# Mutants of a minibinder against a bacterial DUF952 domain-containing protein

The target is a bacterial DUF952 domain-containing protein: MSTIYKICPASAWREAERQGAFRGSADDKLDGFIHFSTASQVAGTVAKHFAGQTGLFLIAVDAEALGPALKWERSRGGELFPHLYGELDTGAVTEILDLRARSDGSHDIPELAS

The starting binder is: LAERLKGLSEEEQEKVRTEHQLERLKAILAEFKAEAEAAIKAGLVSEAERAKILAEGKRREDEIEDLKDVLKMFQ

Predicted starting complex, target first:
Amino acid sequence: MSTIYKICPASAWREAERQGAFRGSADDKLDGFIHFSTASQVAGTVAKHFAGQTGLFLIAVDAEALGPALKWERSRGGELFPHLYGELDTGAVTEILDLRARSDGSHDIPELAS
Amino acid sequence: LAERLKGLSEEEQEKVRTEHQLERLKAILAEFKAEAEAAIKAGLVSEAERAKILAEGKRREDEIEDLKDVLKMFQ
Repeated sequence: MSTIYKICPASAWREAERQGAFRGSADDKLDGFIHFSTASQVAGTVAKHFAGQTGLFLIAVDAEALGPALKWERSRGGELFPHLYGELDTGAVTEILDLRARSDGSHDIPELAS
Repeated sequence: LAERLKGLSEEEQEKVRTEHQLERLKAILAEFKAEAEAAIKAGLVSEAERAKILAEGKRREDEIEDLKDVLKMFQ
């Protein structure tokens, strides 16, 4: 089992749960796929794109449950990132973690499965 | 896009998807810049809004450069 993570506002995730699927952030929609991070990539993603934001979840998903729509593609720094070409079925989620902001805008990243 | 991917190896499919993403981002950035320039010229943006527009443009330019670097890896 290989766990990957989506970082998103809790309010966006609650809406996705109501609908049964997460259809992506604004940037995901512009890019044409949902961006995920591995456990080792989460800290970099948070620092680069989410600094200062509160009310965030880490949405854990089993990468093998997503099937062939999940593609591992080279991106920043030549590193492989998981990209989902499709919607994320909320039933594929294995765990939801709080991504708590500190007063300085950094985040307390919980222990993540790899 | 799907039609272009048929029959390609996995590596060739990744290259084509990356090329497609790059072309989309270039078009989006061009539209963003055109709208921003028009709004600034018409006096429709505050100085704070202008700073945000410029920062967003820079962010998109950096993403485009990242993808160009990725494409070099397929040569």

All structures and effects on binding are predicted by computer rather than measured.

1. Does E14Y tend to improve or spoil the binding of the starting design, our first incumbent? It is predicted to spoil it. Glu14, on the binder's first helix, rests against target Glu73, forms a salt bridge with target Arg74 and hydrogen-bonds to that arginine's backbone. The mutant cannot be placed reliably on the target, so its contacts are unknown, but a neutral tyrosine cannot supply the charge pairing, and this probably contributes to the loss.

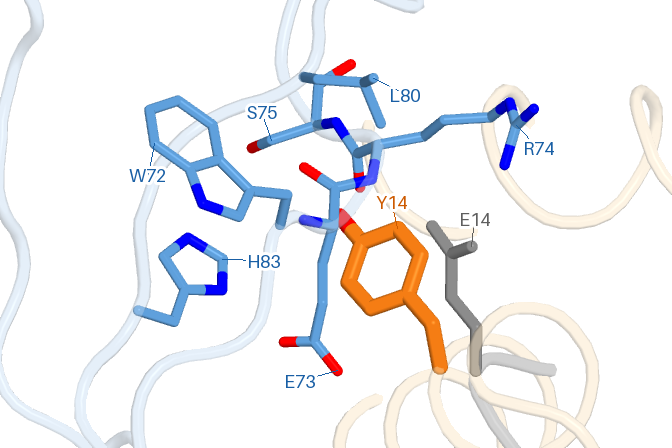
E14Y laid onto the incumbent's pose, with the old side chain in gray, the new one in orange and target residues, including Glu73 and Arg74, in blue. Dashes in these pictures mark polar contacts in a single prediction; only those that persist from model to model count as bonds in the text.

2. Does the R17H mutant outperform the incumbent at binding? No, it is predicted to underperform badly. Arg17, on the first helix, forms a salt bridge with target Glu73 and lies against target Lys71 and Tyr85, despite sharing the lysine's positive charge. No dependable pose emerges with histidine, which is shorter and mostly uncharged, and so presumably a poor partner for the glutamate.

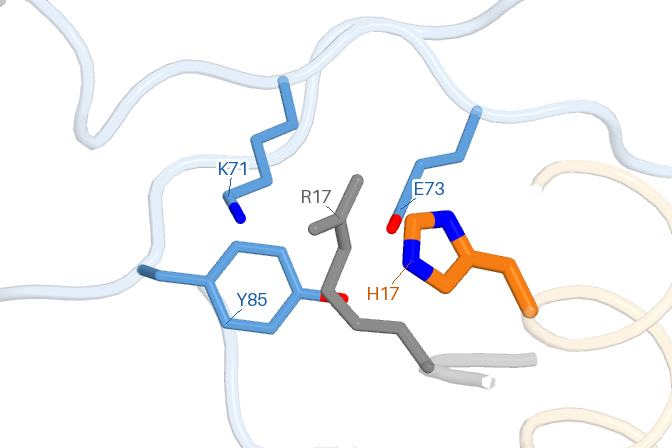
R17H beside target Lys71, Glu73 and Tyr85.

3. Might the F74L mutant be expected to bind more poorly? No, predicted binding is similar. The binder's Phe74, near the end of the second helix, only grazes target Arg74, and leucine does the same. The aromatic ring seems to add little at so marginal a contact, and the mutation is not kept.

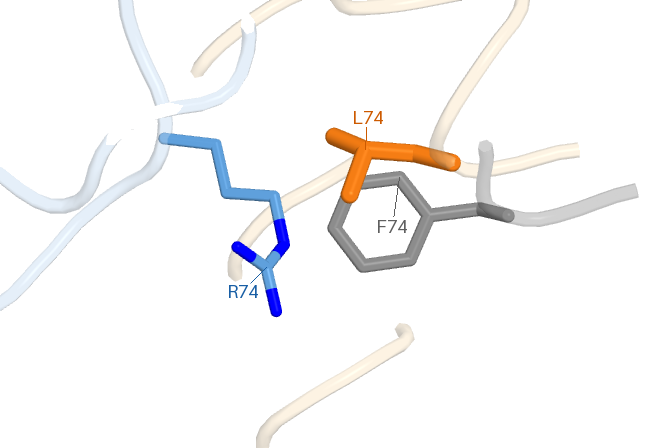
F74L beside target Arg74.

4. Should E14W be considered a downgrade from the incumbent? Yes, a large one in predicted binding. Tryptophan removes the charge that pairs binder Glu14 with target Arg74, and the mutant's placement is uncertain. It fares worse than tyrosine, perhaps because its larger ring system is harder to fit against the target's strand.

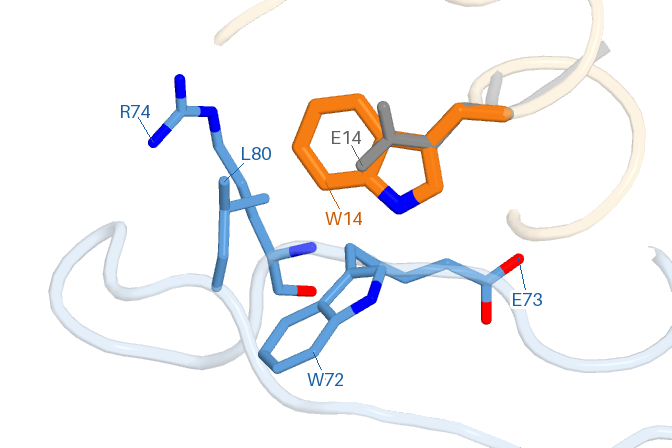
E14W with target Trp72, Glu73, Arg74 and Leu80.

5. Imagine a binder that differs from the incumbent only by E14Q. How would its affinity compare? Its predicted affinity is lower. Glutamine keeps nearly the shape of glutamate and can still form hydrogen bonds, but it cannot make the salt bridge to target Arg74. Although there is no trustworthy pose to inspect, so conservative a swap suggests that the negative charge itself matters.

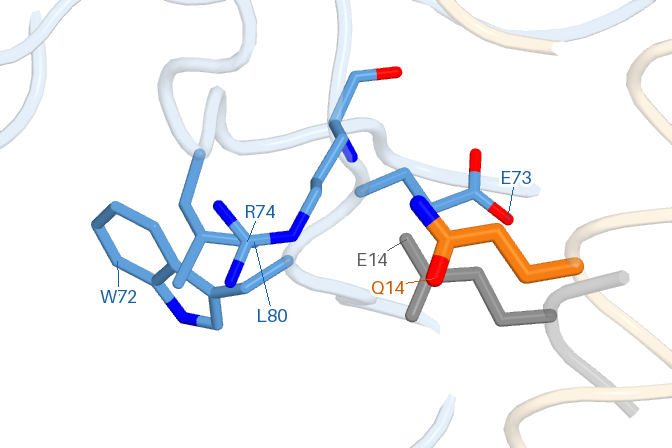
E14Q with target Trp72, Glu73, Arg74 and Leu80.

6. Is M73E likely to improve binding or spoil it? It is predicted to spoil it severely. The binder's Met73, on the second helix, sits against target Gly78, where the absence of a side chain lets it approach the backbone closely. The mutant finds no well-defined position on the target. A likely reason is that glutamate would have to shed water to occupy this spot, and glycine offers no charge in return.

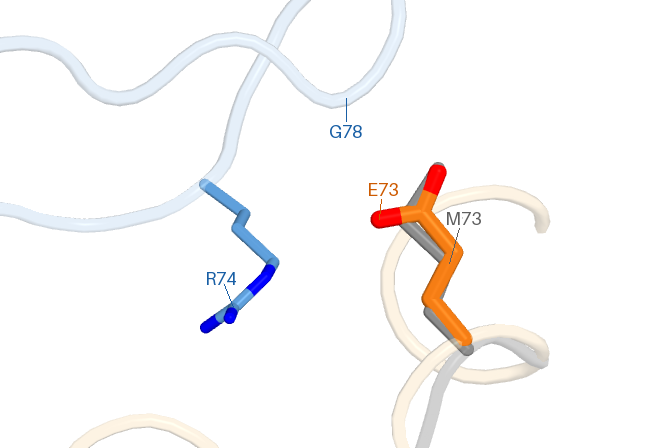
M73E laid onto the incumbent's pose, near target Arg74 and Gly78.

7. Does the R24S mutant bind better than the incumbent? No, they are predicted to perform alike. Arg24, on the first helix, hydrogen-bonds to the backbone of target Leu30, whereas serine makes no lasting contact with the target. That bond therefore appears dispensable, but with nothing gained the incumbent keeps its arginine.

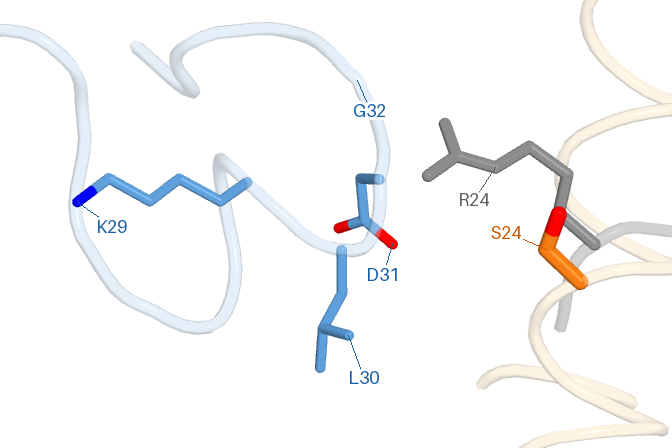
R24S with target Lys29, Leu30, Asp31 and Gly32.

8. Might R60M weaken binding to the target? Yes, poorer binding is expected. Arg60, on the second helix, only brushes target Leu30, and the mutant has no reliable pose, so the contacts do not explain the result. The arginine may help through the binder's own fold or overall charge.

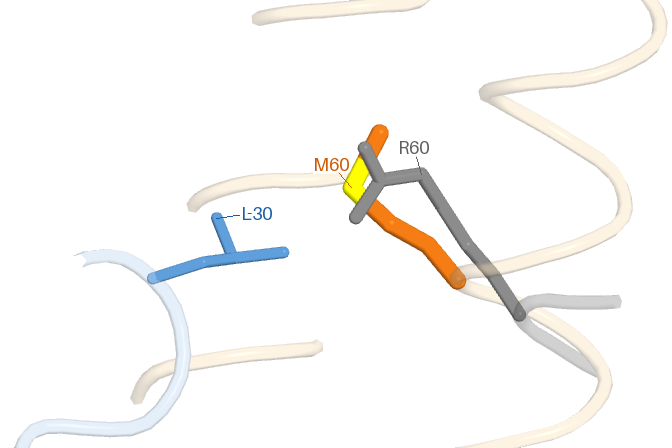
R60M beside target Leu30.

9. Would R24M count as a step down from the incumbent? Yes, a steep one in the predictions. Methionine cannot reproduce the hydrogen bond from binder Arg24 to the backbone of target Leu30, and the complex becomes uncertain. Yet serine gives up the same bond harmlessly, so the trouble more likely comes from introducing a hydrophobic side chain here.

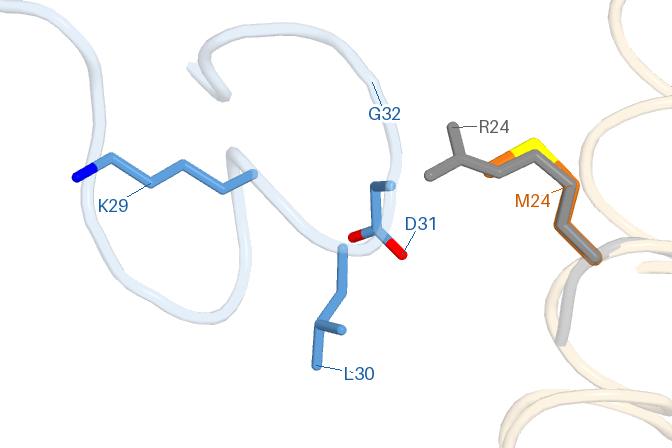
R24M laid onto the incumbent's pose, near target Lys29, Leu30, Asp31 and Gly32.

10. Suppose the only change to the incumbent is R24V. What happens to affinity? It is predicted to fall. Valine also lacks a side-chain donor for the backbone of target Leu30, and no convincing pose results. The penalty is smaller than with methionine, but both fit the inference that binder position 24 prefers a polar residue. Valine's branching close to the backbone also suits helices poorly.

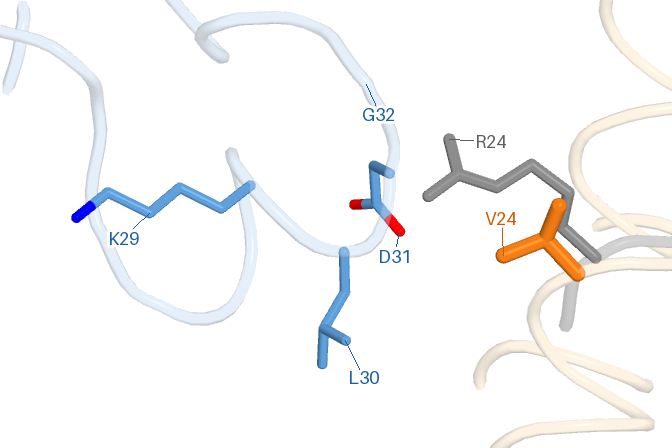
R24V with target Lys29, Leu30, Asp31 and Gly32.

11. Does V70T tend to help binding or harm it? It is predicted to harm it greatly. Val70, on the second helix, nestles against target Arg74 and Ser75, while the mutant's placement is unresolved. Threonine is almost the same shape, with a hydroxyl in place of a methyl group, which suggests that this contact depends on a nonpolar surface.

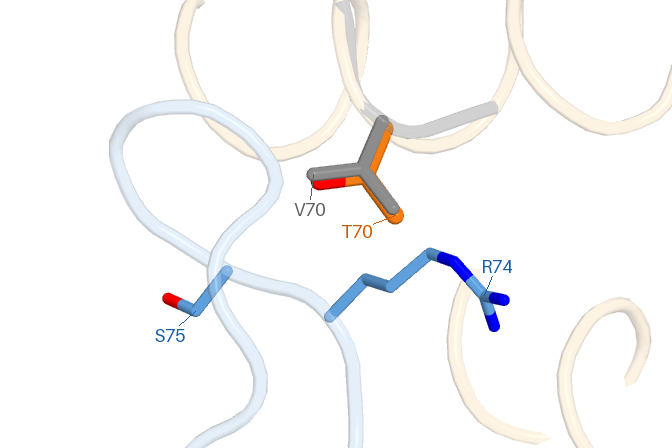
V70T laid onto the incumbent's pose, near target Arg74 and Ser75.

12. Does the R17Q mutant outperform the incumbent? No, its computed binding is far poorer. Glutamine would relieve the repulsion between binder Arg17 and target Lys71, but it forfeits the salt bridge to target Glu73 and has less reach toward target Tyr85. With no firm pose to examine, we can only infer that the losses outweigh the relief.

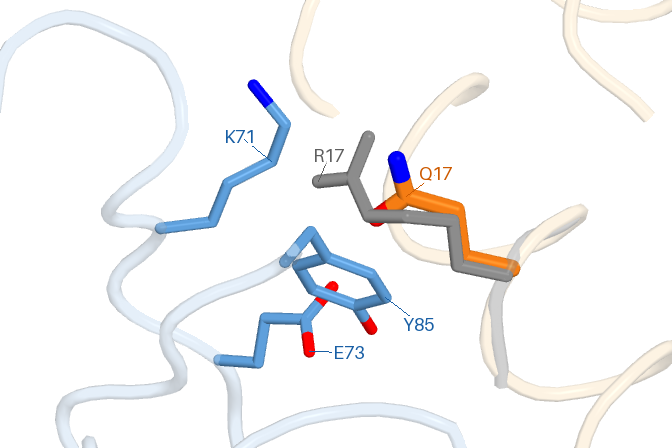
R17Q laid onto the incumbent's pose, near target Lys71, Glu73 and Tyr85.

13. Might the E14N mutant bind more poorly? Yes, weaker binding is expected. Asparagine is neutral and shorter than the binder's Glu14, and it yields no dependable complex. Every replacement tried here, large or small, does worse, and the missing salt bridge to target Arg74 is the simplest shared explanation.

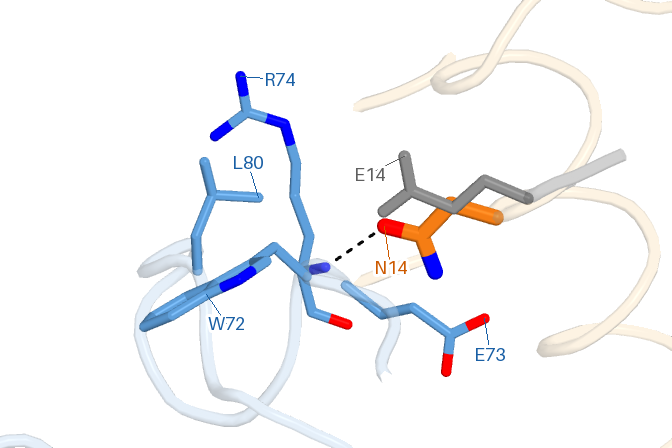
E14N with target Trp72, Glu73, Arg74 and Leu80.

14. Should R17N be regarded as a downgrade? Yes, a major one in modelled binding. Asparagine has neither the charge that binder Arg17 offers target Glu73 nor the length it lays along target Lys71 and Tyr85, and the pose is again uncertain. Together with histidine and glutamine, it points to a need for a long, positive side chain, though these mutants do not separate length from charge.

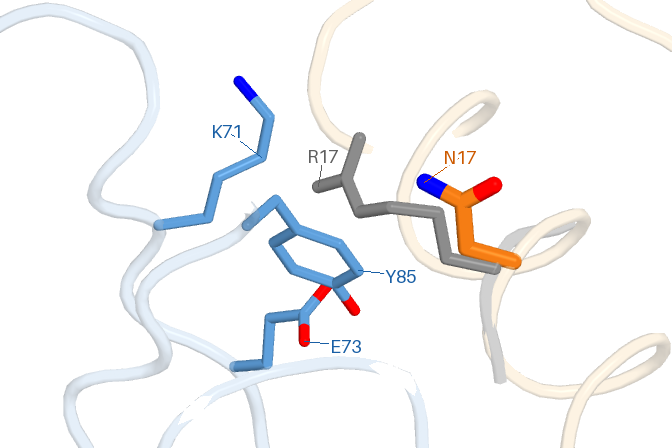
R17N laid onto the incumbent's pose, near target Lys71, Glu73 and Tyr85.

15. Imagine the incumbent altered only by L25R. How would its affinity compare? Its predicted affinity is much higher, and this mutant becomes the incumbent. Leu25, on the first helix, hardly reaches target Asp31. Arginine forms salt bridges with target Asp27 and Asp31 and leans on target Leu30, so matching this acidic stretch of helix probably drives the gain. Other binder residues adjust too: Gln21 now touches and hydrogen-bonds to target Asp31, Arg24 settles against target Leu30, and Glu63 no longer sits close to the like charge of target Asp31.

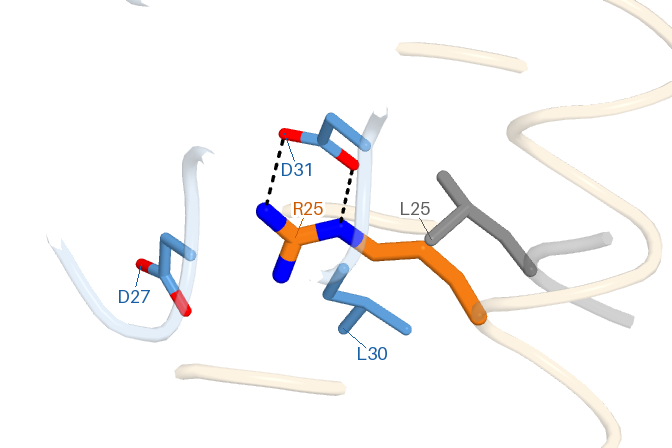
L25R with target Asp27, Leu30 and Asp31.

16. Does adding I28A tend to improve or spoil binding? It is predicted to improve it, and the mutation is carried forward with L25R. Ile28, on the first helix, rests against target Leu30, and alanine keeps that contact. Elsewhere, a hydrogen bond from binder Glu63 to target His49 disappears, so the contacts do not account for the gain. Alanine's strong preference for helices, or reduced crowding around the target's leucine, may be responsible.

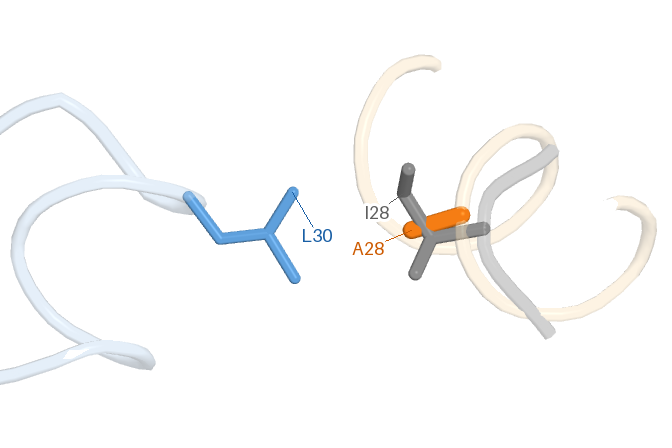
I28A beside target Leu30.

17. Does the E63F mutant outperform the incumbent at binding? Yes, it is predicted to do so, and it is kept. Glu63, on the second helix, only skims target Lys48 and His49, whereas phenylalanine packs against the histidine. Binder Arg59 also gains packing and a hydrogen bond with target His49, while binder Asp66 trades its salt bridge to target Lys48 for contact with target Arg76. The closer fit around the histidine plausibly outweighs the lost charge pair.

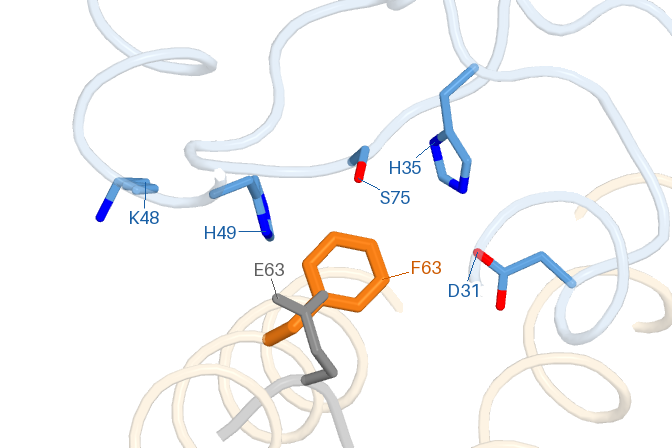
E63F with target Asp31, His35, Lys48, His49 and Ser75.

The best design carries L25R+I28A+E63F, has a confidently modelled interface and is predicted to bind far better than the start: LAERLKGLSEEEQEKVRTEHQLERRKAALAEFKAEAEAAIKAGLVSEAERAKILAEGKRREDFIEDLKDVLKMFQ

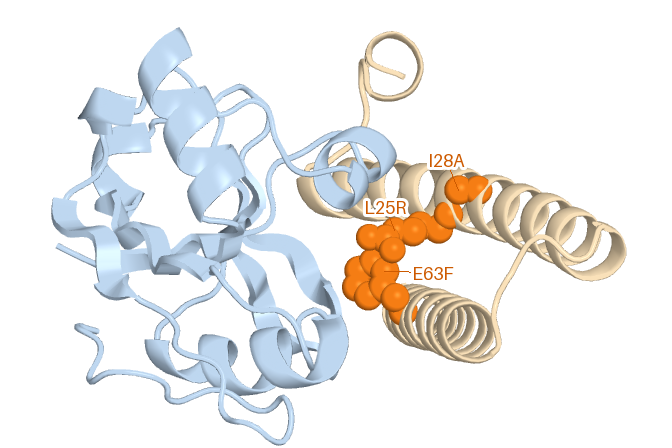
The whole final complex, with the target in pale blue, the binder in pale orange and the side chains of L25R+I28A+E63F as orange spheres.

The predictions favor a binder whose first helix matches the target's charges. That means an acidic Glu14 for target Arg74, a long, positive Arg17 for target Glu73 and Tyr85, and Arg25 for target Asp27 and Asp31, supported by a hydrogen bond from binder Gln21. Opposite target Leu30, a small alanine at binder position 28 is preferred to isoleucine.

On the second helix they favor nonpolar packing: Phe63 against target His49, Val70 against target Arg74 and Ser75, and Met73 against target Gly78. Binder Arg59 links target Asp27 and His49, though its contribution is untested. Serine at binder position 24 and leucine at 74 are tolerated in the starting design. The binder changes to avoid, by these predictions, are neutral residues at 14 or 17, hydrophobic ones at 24, methionine at 60, and polar or charged ones at 70 or 73.